# Fitting an antibody to a nucleotidyltransferase surface

How do you grip a surface that is greasy and charged at once? Our target, a nucleotidyltransferase family protein from Azospirillaceae, offers a helical face where methionine, valine and tyrosine lie among acidic side chains, with basic residues in nearby loops. An antibody Fv has to cover the hydrophobic parts while finding partners for the polar groups it buries.

Here is the target: MIDSRTLPLIQAIMATLRAHYGDALVAVYLFDSRARGDHREDSDVDLAVALRDPKQPLVYADMELVDLTYDLQVEAGLYVQPWALPLTAMEGQDDSRAKLAATVKAEGRLVGLPRTS

And here is the starting Fv: VH: EVQLQESGPSLVKPSQTLSLTCSVTGDSRLIRYWSWIRKFPGNKLEYMGYILDDGITFYHPSLKSRISITRDTSKNQHYLQLSSVTTEDTATYYCANGAGSYWGEGTLVTVSA VL: DIVLTQSPATLSVTPGDSVSLSCRASQSVYKSLHWYQQKSHESPRLLIKYVNMRASGIPSRFSGSGSGTDFTLSINSVETEDFGMYFCQQSYNMSMTFGGGTKLEIK

The two are predicted to dock like this:
């Protein structure tokens, strides 16, 4: 799932997301959307980016995630599909990304950010 | 790398509909949304709107009643239509990817009787 | 709409000078502020995204800073190729807007 080419890209993405989102970044999960018939069938890697109380509409949060990681993906030669996931959706309090939240709970692999508090 | 190119008429009469095409070539897998921007005489830029992969659009409120952005994924093209044009719509029109990393060369459209 | 006010409107400098261009937002745009360069008869070129991230291929003499409502583009040791228009743009909300621009011209 995570090979020697993909791991450095994920680490660079994590550094960028931490710098941009700060405390709002809760966790990042890796999953395989190809097995689920998702819309972006040409992606090598899918990331669910868990955010605390996103202030923007989720479609716009997705656009921001792509914009933030674009140059890193080009440099690596790998396609990564990021998805914004509200923490409230992971906690079952928000239906807007319920399918994504369910996928992450069932098969997501934590690849970024420790919890502690 | 990605290339964008605008095409369409350079002269449009008032009250007509301005129609432009943006053609995209190269590897656009990472581009999730496409934008139209225009530059007025006097070096003022206006972000007109954008369209996402799934067809969701957003339009600048001042243009909402007159603008339509559509796309044809099989041709890798997206389109701008601006209805009921006036001389105040005279501008250079650009298409770009949403992040602004790639821009077309721009096309000057003059609205004149 | 979020209004972006750029100052000064025109900045006349000699190559080798270091300059700062200001962009002020009518409300907080957090870090969703970007900088573009546009030379005559050319398309806009993205310089800086998200306040301080240089776009691919942009020289290190360009840097950005700020947050919230006050943002600065700095050019350390202006080169002759740098003359032209500079615009800030916010992407905080879906009704994206540009600033009015600053013209950087040779003295």
């Amino acid at each position: 799932m995570i090979d020697s080419r993909t791991l450095p890209l994920i680490q660079a993405i994590m550094a960028t997301l931490r710098a941009h989102y700060g405390d709002a970044l809760v966790a990042v999960y890796l999953f395989d959307s190809r097995a689920r018939g998702d819309h972006r069938e040409d992606s090598d890697v899918d990331l669910a980016v868990a955010l605390r109380d996103p202030k923007q509409p989720l479609v716009y949060a997705d656009m921001e995630l792509v914009d933030l990681t674009y140059d890193l993906q080009v440099e690596a030669g790998l396609y990564v599909q990021p998805w914004a996931l509200p923490l409230t959706a992971m906690e079952g309090q928000d239906d807007s990304r319920a399918k994504l939240a369910a996928t992450v709970k069932a098969e997501g692999r934590l690849v970024g950010l420790p919890r502690t508090s | 790398e990605v290339q964008l190119q605008e095409s369409g008429p350079s002269l449009v009469k008032p009250s007509q509909t301005l129609s432009l095409t943006c053609s995209v070539t190269g590897d656009s897998r990472l581009i999730r949304y496409w934008s139209w921007i225009r530059k007025f005489p006097g070096n003022k830029l206006e972000y007109m709107g954008y369209i996402l992969d799934d067809g969701i659009t957003f339009y600048h409120p001042s243009l909402k009643s007159r603008i339509s952005i559509t796309r044809d994924t099989s041709k890798n093209q997206h389109y701008l239509q601006l209805s009921s044009v006036t001389t105040e719509d005279t501008a250079t029109y650009y298409c770009a990817n949403g992040a602004g990393s790639y821009w077309g060369e721009g096309t000057l459209v003059t609205v004149s009787a | 709409d979020i209004v972006l006010t750029q100052s000064p409107a025109t900045l006349s400098v000699t190559p080798g000078d270091s300059v700062s261009l200001s962009c002020r937002a009518s409300q907080s745009v957090y870090k969703s502020l970007h900088w573009y360069q546009q030379k005559s008869h050319e398309s806009p070129r993205l310089l800086i995204k998200y306040v301080n991230m240089r776009a691919s291929g942009i020289p290190s003499r360009f840097s950005g800073s700020g947050s919230g409502t006050d943002f600065t583009l700095s050019i350390n040791s202006v080169e002759t190729e740098d003359f032209g228009m500079y615009f800030c743009q916010q992407s905080y909300n879906m009704s994206m807007t540009f600033g009015g621009g600053t013209k950087l011209e040779i003295k």

All structures and outcomes are computational predictions, so any gain, loss or tie in binding is computed, not measured. Numbering runs sequentially along each chain. Antibody residues are labelled heavy or light, and unlabelled residues belong to the target. Each trial is compared with the working design, the best one so far.

## The heavy chain near R40 and Y79

We begin with heavy R32H in CDR-H1, where the arginine rests on V66 and sits close to another positive charge, R40. The calculation favors the change, and it enters the working design. Histidine keeps V66, adds Y70 and Y79, and hydrogen-bonds to Q73, while heavy D54 gains a salt bridge with R40. A compact, largely neutral ring probably both relieves repulsion and fits better.

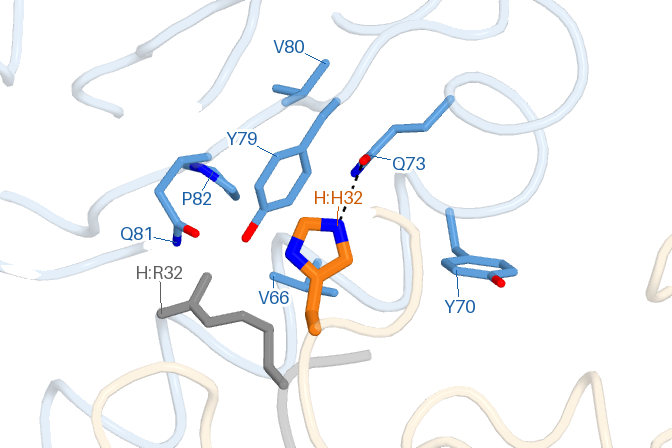
Heavy R32H near V66, Y70, Q73 and Y79, with the old side chain gray, the new one orange and target residues blue. The close-ups each come from a single predicted structure, whose polar contacts are dashed; the text counts only contacts that most of the models share.

Next comes heavy D53F in CDR-H2. The aspartate touches E41 and hydrogen-bonds to Y79. By the score the two designs are about level, so we keep aspartate. Phenylalanine lies against R40 and Q81, but the hydrogen bond and two nearby salt bridges go, so new packing may merely offset lost polar contacts.

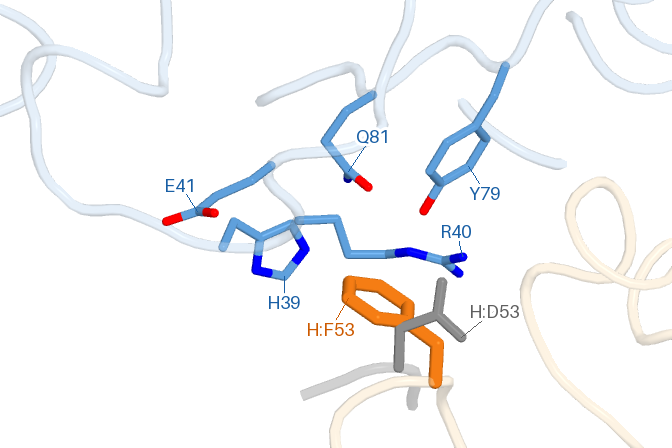
Heavy D53F with the target's R40, E41, Y79 and Q81.

## The light-chain loops and the central helix

Light Y50L alters a CDR-L2 tyrosine that lies across H20, E64, D67 and L68 and hydrogen-bonds to D67. This variant is inferior by the score. Leucine reaches the same four residues but cannot make the hydrogen bond, which suggests that this acidic patch wants a donor as well as cover.

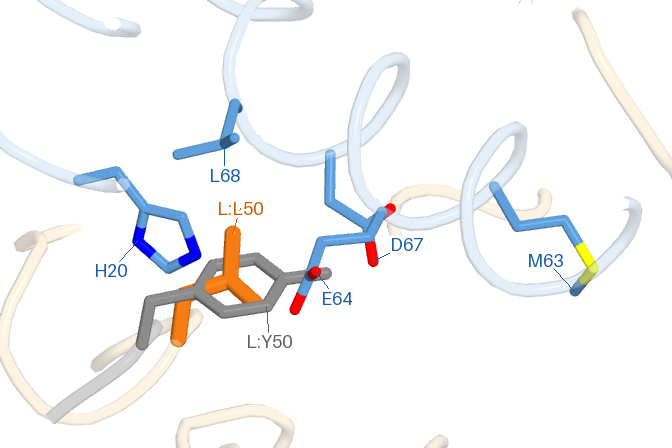
Light Y50L with H20, E64, D67 and L68.

Now we combine heavy Y33L/light Y50W/light A55G. Heavy Y33, in CDR-H1, contacts M63 and D67; like light Y50, it hydrogen-bonds to D67. Light A55, in CDR-L2, only grazes D71. The calculation strongly disfavors the set and yields no reliable placement of the antibody. Removing both hydroxyls from D67 is a plausible cause, though we cannot separate the three changes.

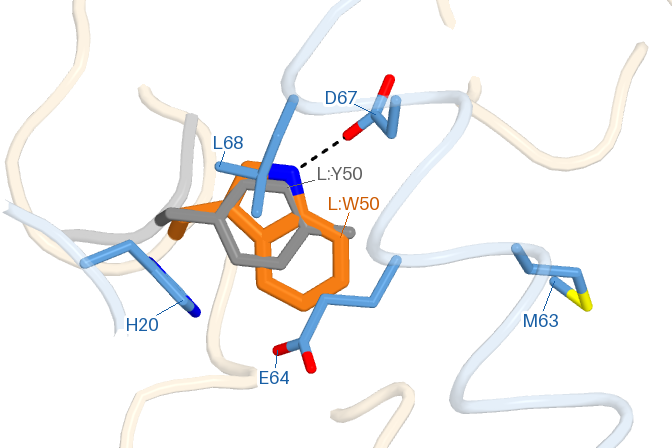
Light Y50W with H20, E64, D67 and L68.

In CDR-L3 we try light Y92F. The tyrosine touches Q56, bonds to it through its own backbone, and also hydrogen-bonds to the backbone of K55. Phenylalanine proves superior by the score and is carried forward. It keeps the Q56 contacts and lies against K55, while heavy L30 gains G77 and L78. Perhaps the lysine's hydrocarbon stem suits a plain ring, although contacts shift elsewhere too.

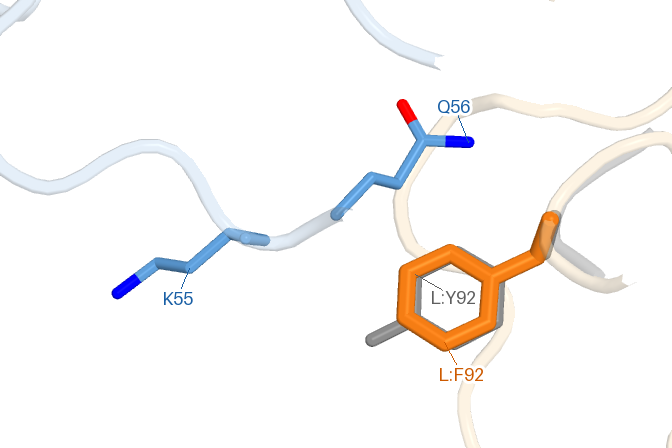
Light Y92F beside K55 and Q56.

## The heavy-chain loops along the helix

Heavy L30F takes us to the end of the helix, where this CDR-H1 leucine meets V74, G77, L78 and Y79. The calculation has no clear preference, and leucine stays. The ring adds Y70 and Q73, but heavy H32 loses its bond to Q73, so gains and losses may cancel.

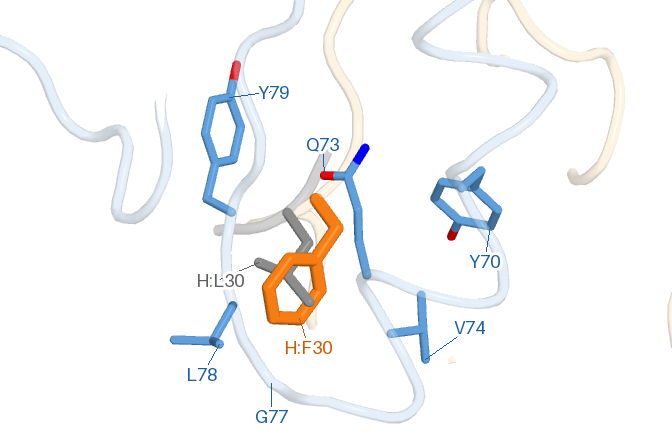
Heavy L30F with Y70, Q73, V74 and Y79.

What about heavy S101E, in CDR-H3, where serine only brushes Y70 and D71? It is disfavored by the calculation. Glutamate does settle against Y70, but it brings negative charge toward D67 and D71, which likely costs more than the contact returns.

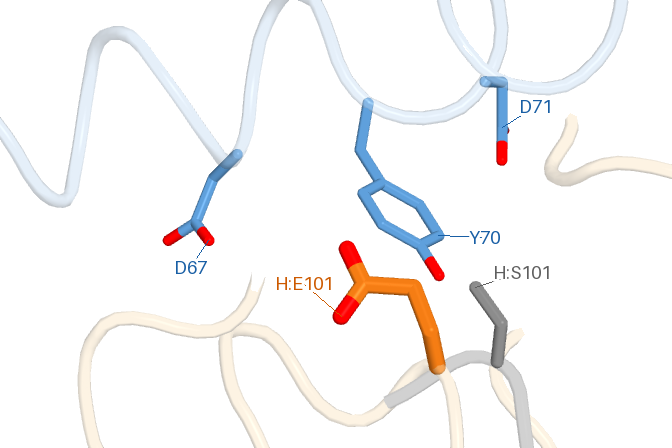
Heavy S101E near D67, Y70 and D71.

Heavy L52Y replaces a CDR-H2 leucine that leans on M63. The result is inferior by the score. Tyrosine keeps M63 and reaches R40, yet heavy L30 loses G77 and L78. The larger ring may nudge the neighboring loop out of place.

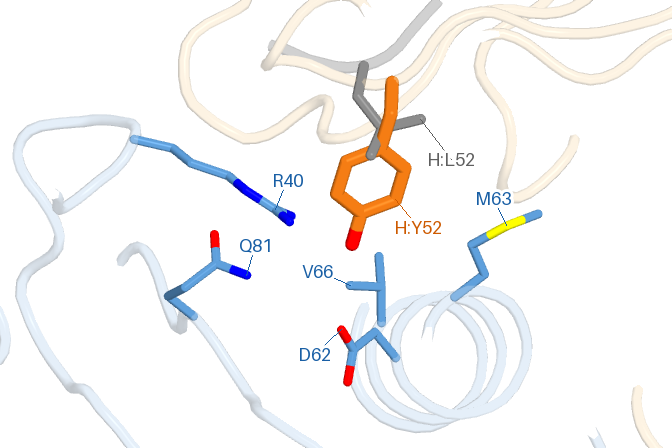
Heavy L52Y near R40, M63 and V66.

Back in CDR-H3, heavy A99I enlarges an alanine that now touches Y70. The score is essentially unchanged, and we retain alanine. Isoleucine contacts D67 instead, while heavy H32 and heavy S101 pick up Y70. Hydrocarbon beside a carboxylate presumably offers little.

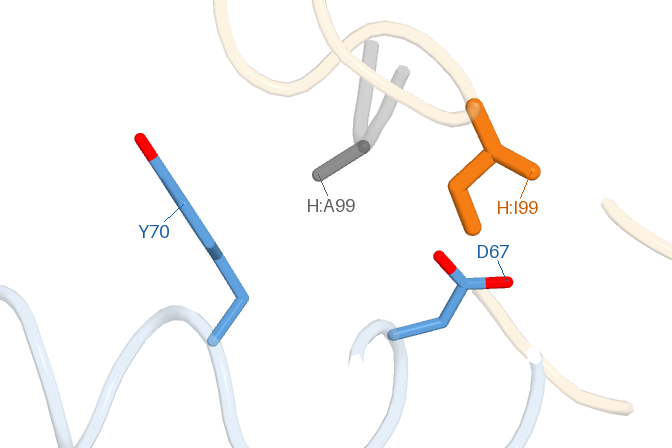
Heavy A99I with D67 and Y70.

## Across both chains, from Y60 to Y79

The next trial is heavy L30F/heavy F58E/light M53I. Heavy L30 covers V74 through the following loop to Y79, heavy F58 in CDR-H2 rests on V59 and Y60, and light M53 in CDR-L2 touches L68. The calculation favors this combination, and all three changes join the working design.

Heavy F30 again adds Y70 and Q73. Heavy E58 hydrogen-bonds to Y60, which also gains heavy Y50 and light M96 as neighbors, while light I53 scarcely reaches L68. Since heavy L30F alone was neutral, better enclosure of Y60 is an attractive explanation, but no single change can take the credit.

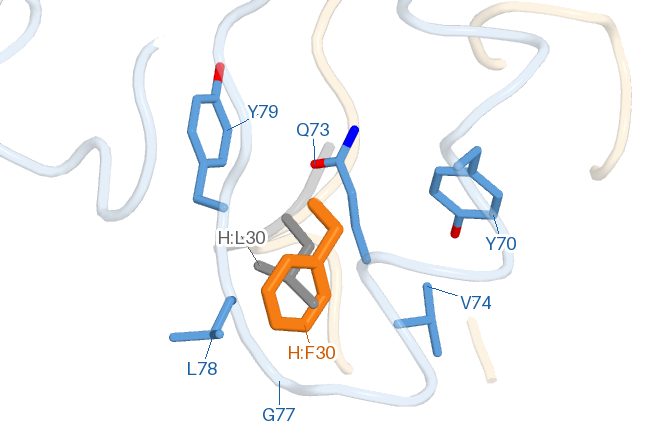
Heavy L30F with Y70, Q73, V74, G77, L78 and Y79.

Consider heavy Y33I/light K31S/light F92S. Heavy Y33 holds M63 and D67, light K31 in CDR-L1 touches H20 and bonds to its backbone, and light F92 covers K55 and Q56. This set is far inferior by the score, and no trustworthy complex emerges. Shrinking three separate contact residues may leave too little to orient the antibody, though their individual shares are unknown.

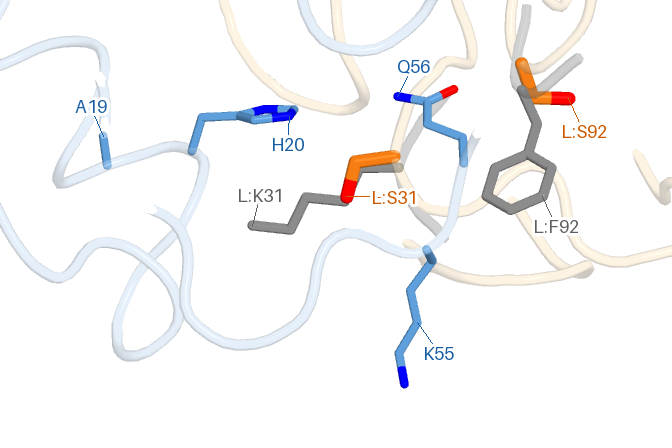
Light F92S and light K31S with A19, H20, K55 and Q56.

## CDR-H1 against the helix and its adjoining loop

We turn to heavy H32L. In the working design, histidine contacts V66 and Y79 and hydrogen-bonds to Y79 and the backbone of V80. The calculation disfavors leucine. It touches M63 and V66 but makes neither bond, and heavy D53 also lets go of Y79. The ring's polar nitrogens appear to matter here.

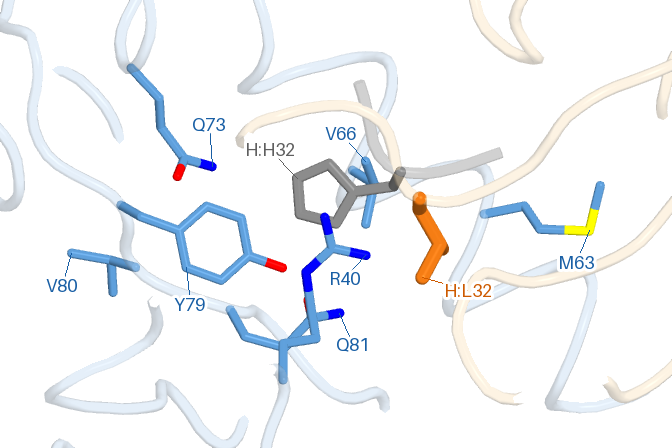
Heavy H32L with M63, V66, Y79 and V80.

Heavy F30W enlarges the ring that spans Y70, Q73, V74, G77, L78 and Y79. By the score, tryptophan is inferior. It meets the same six residues, while heavy Y102 loses Y70. The extra bulk may disturb neighboring packing without reaching anything new.

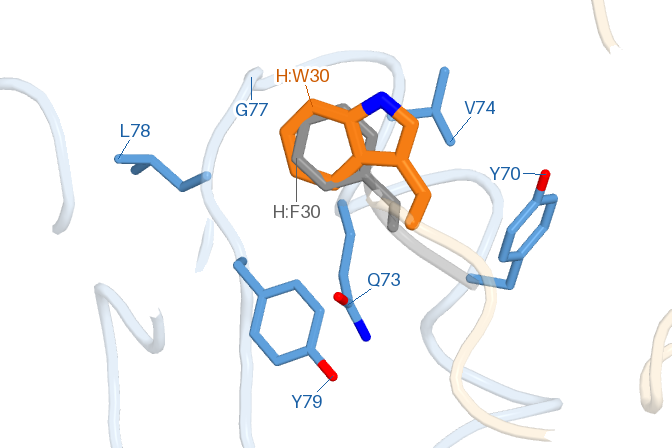
Heavy F30W with Y70, Q73, V74 and Y79.

Heavy F30A puts a methyl group on that same patch. The change is disfavored by the calculation. Alanine keeps Y70, Q73 and Y79 but gives up V74, G77 and L78, and both heavy H32 and heavy D53 lose their bonds to Y79. Phenylalanine probably helps seat the whole loop.

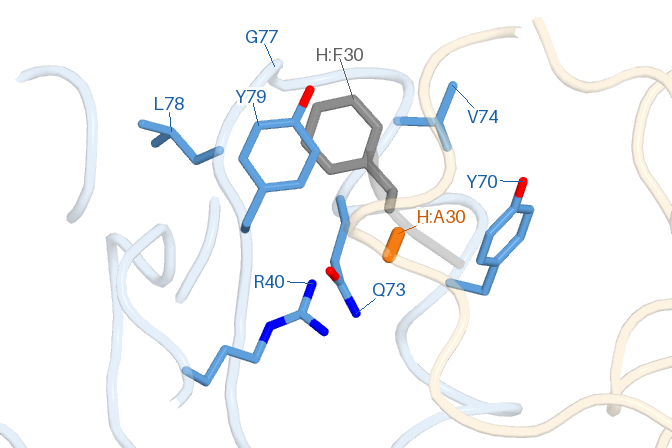
Heavy F30A with R40, Y70, V74, L78 and Y79.

Now take heavy F30L/I31L/D53E. Heavy F30 covers the patch just described, heavy I31 touches Y70, and heavy D53 bonds to Y79. The trio comes out inferior by the score. Heavy L30 reaches only Q73, V74 and Y79, heavy L31 keeps Y70, and heavy E53 merely skims Q81. Both hydrogen bonds to Y79, from heavy positions 32 and 53, disappear. That may explain the decline, without singling out one change.

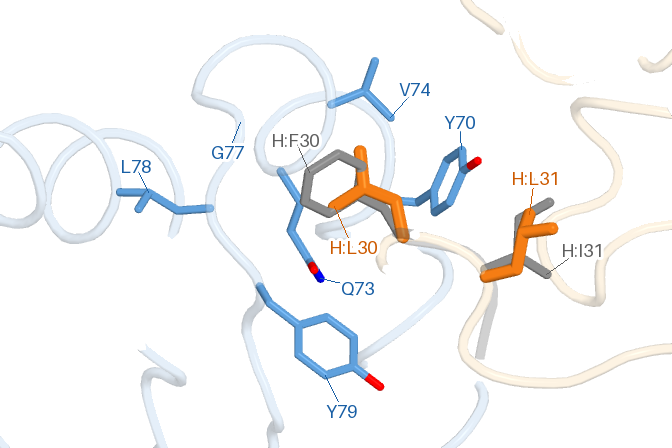
Heavy F30L and heavy I31L with Y70, Q73, V74 and Y79.

In heavy H32F/heavy Y33R/light F92W, we replace the histidine bonded to Y79 and V80, the tyrosine on M63 and D67, and the ring on K55 and Q56. The calculation disfavors this by a wide margin. Heavy F32 retains only V66, heavy R33 keeps M63 and forms a salt bridge with D67, and light W92 preserves the earlier contacts. The lost bonds around Y79 are a likely contributor, and the new salt bridge does not rescue the set.

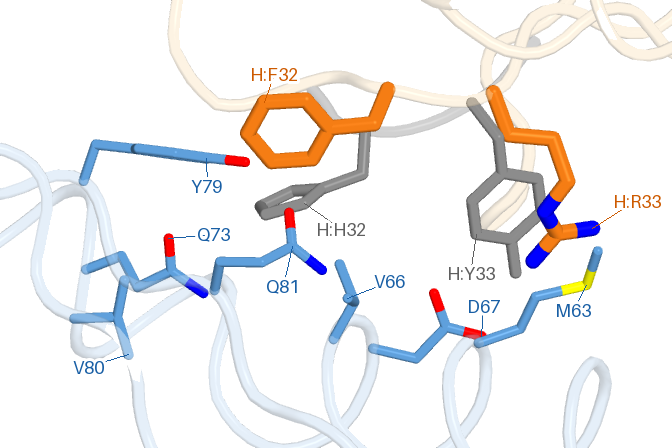
Heavy H32F and heavy Y33R with M63, V66, D67, Y79 and V80.

Heavy Y33G removes the side chain that lies on M63 and hydrogen-bonds to D67. Glycine is inferior by the score. It makes no lasting contact with the target, so the cost presumably reflects both lost packing and the lost bond.

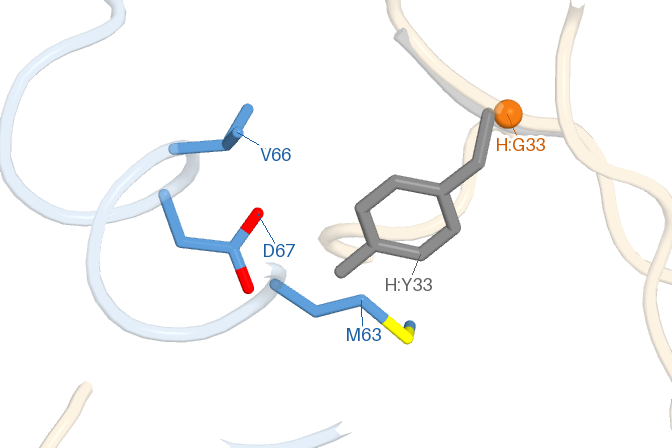
Heavy Y33G near M63, V66 and D67.

Heavy Y33M offers M63 and D67 a flexible, nonpolar chain in place of that tyrosine. It is strongly disfavored by the calculation. Methionine keeps M63 but abandons D67, and the neighboring bonds to Y79 and V80 weaken as a network, with heavy H32 losing V80 and heavy D53 losing Y79. Hydrophobic contact alone seems insufficient, though the contacts do not fully explain why the penalty exceeds glycine's.

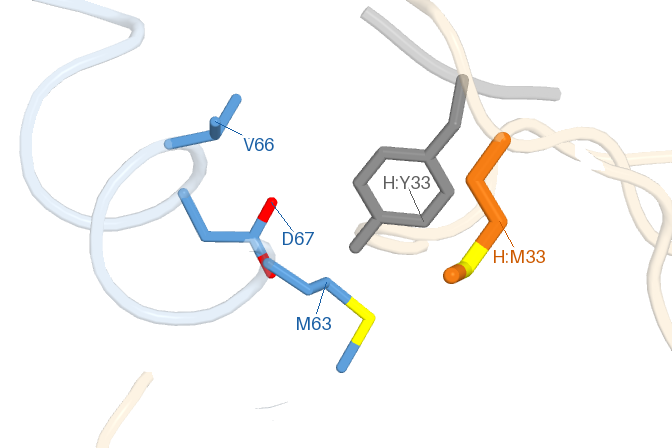
Heavy Y33M near M63, V66 and D67.

## The whole interface

The best design carries heavy L30F/R32H/F58E and light M53I/Y92F. It is far superior to the start by the score, with a confidently modelled interface.

Its sequence is: VH: EVQLQESGPSLVKPSQTLSLTCSVTGDSRFIHYWSWIRKFPGNKLEYMGYILDDGITEYHPSLKSRISITRDTSKNQHYLQLSSVTTEDTATYYCANGAGSYWGEGTLVTVSA VL: DIVLTQSPATLSVTPGDSVSLSCRASQSVYKSLHWYQQKSHESPRLLIKYVNIRASGIPSRFSGSGSGTDFTLSINSVETEDFGMYFCQQSFNMSMTFGGGTKLEIK

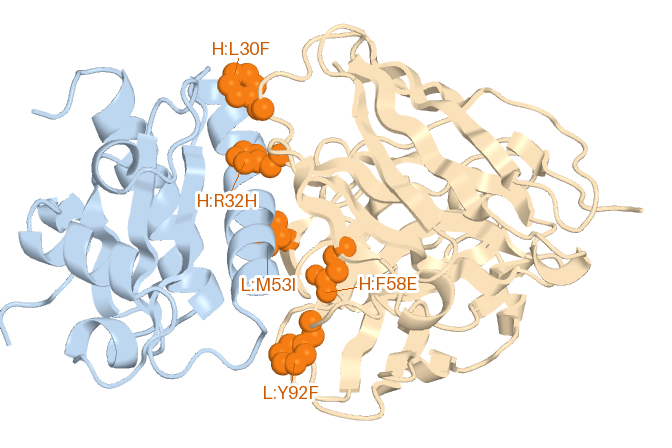
The final complex, with the target pale blue, the antibody pale orange and side chains that differ from the start as orange spheres.

So what does this target want? At the center, the predictions favor tyrosines at heavy 33 and light 50, each covering part of the helix while hydrogen-bonding to D67. Around Y79 they favor histidine at heavy 32, supported by aspartate at heavy 53, although phenylalanine at 53 is tolerated. Heavy 30 suits phenylalanine, with leucine comparable in an earlier background, and light 92 prefers phenylalanine to tyrosine beside K55 and Q56. Glutamate at heavy 58 partners Y60, but is supported only as part of a combination.

The predictions argue against arginine at heavy 32 near R40, glutamate at heavy 101 near the acidic helix, tyrosine at heavy 52, and either tryptophan or alanine at heavy 30. Above all, they discourage trading the hydrogen-bonding rings at heavy 32, heavy 33 and light 50 for nonpolar side chains.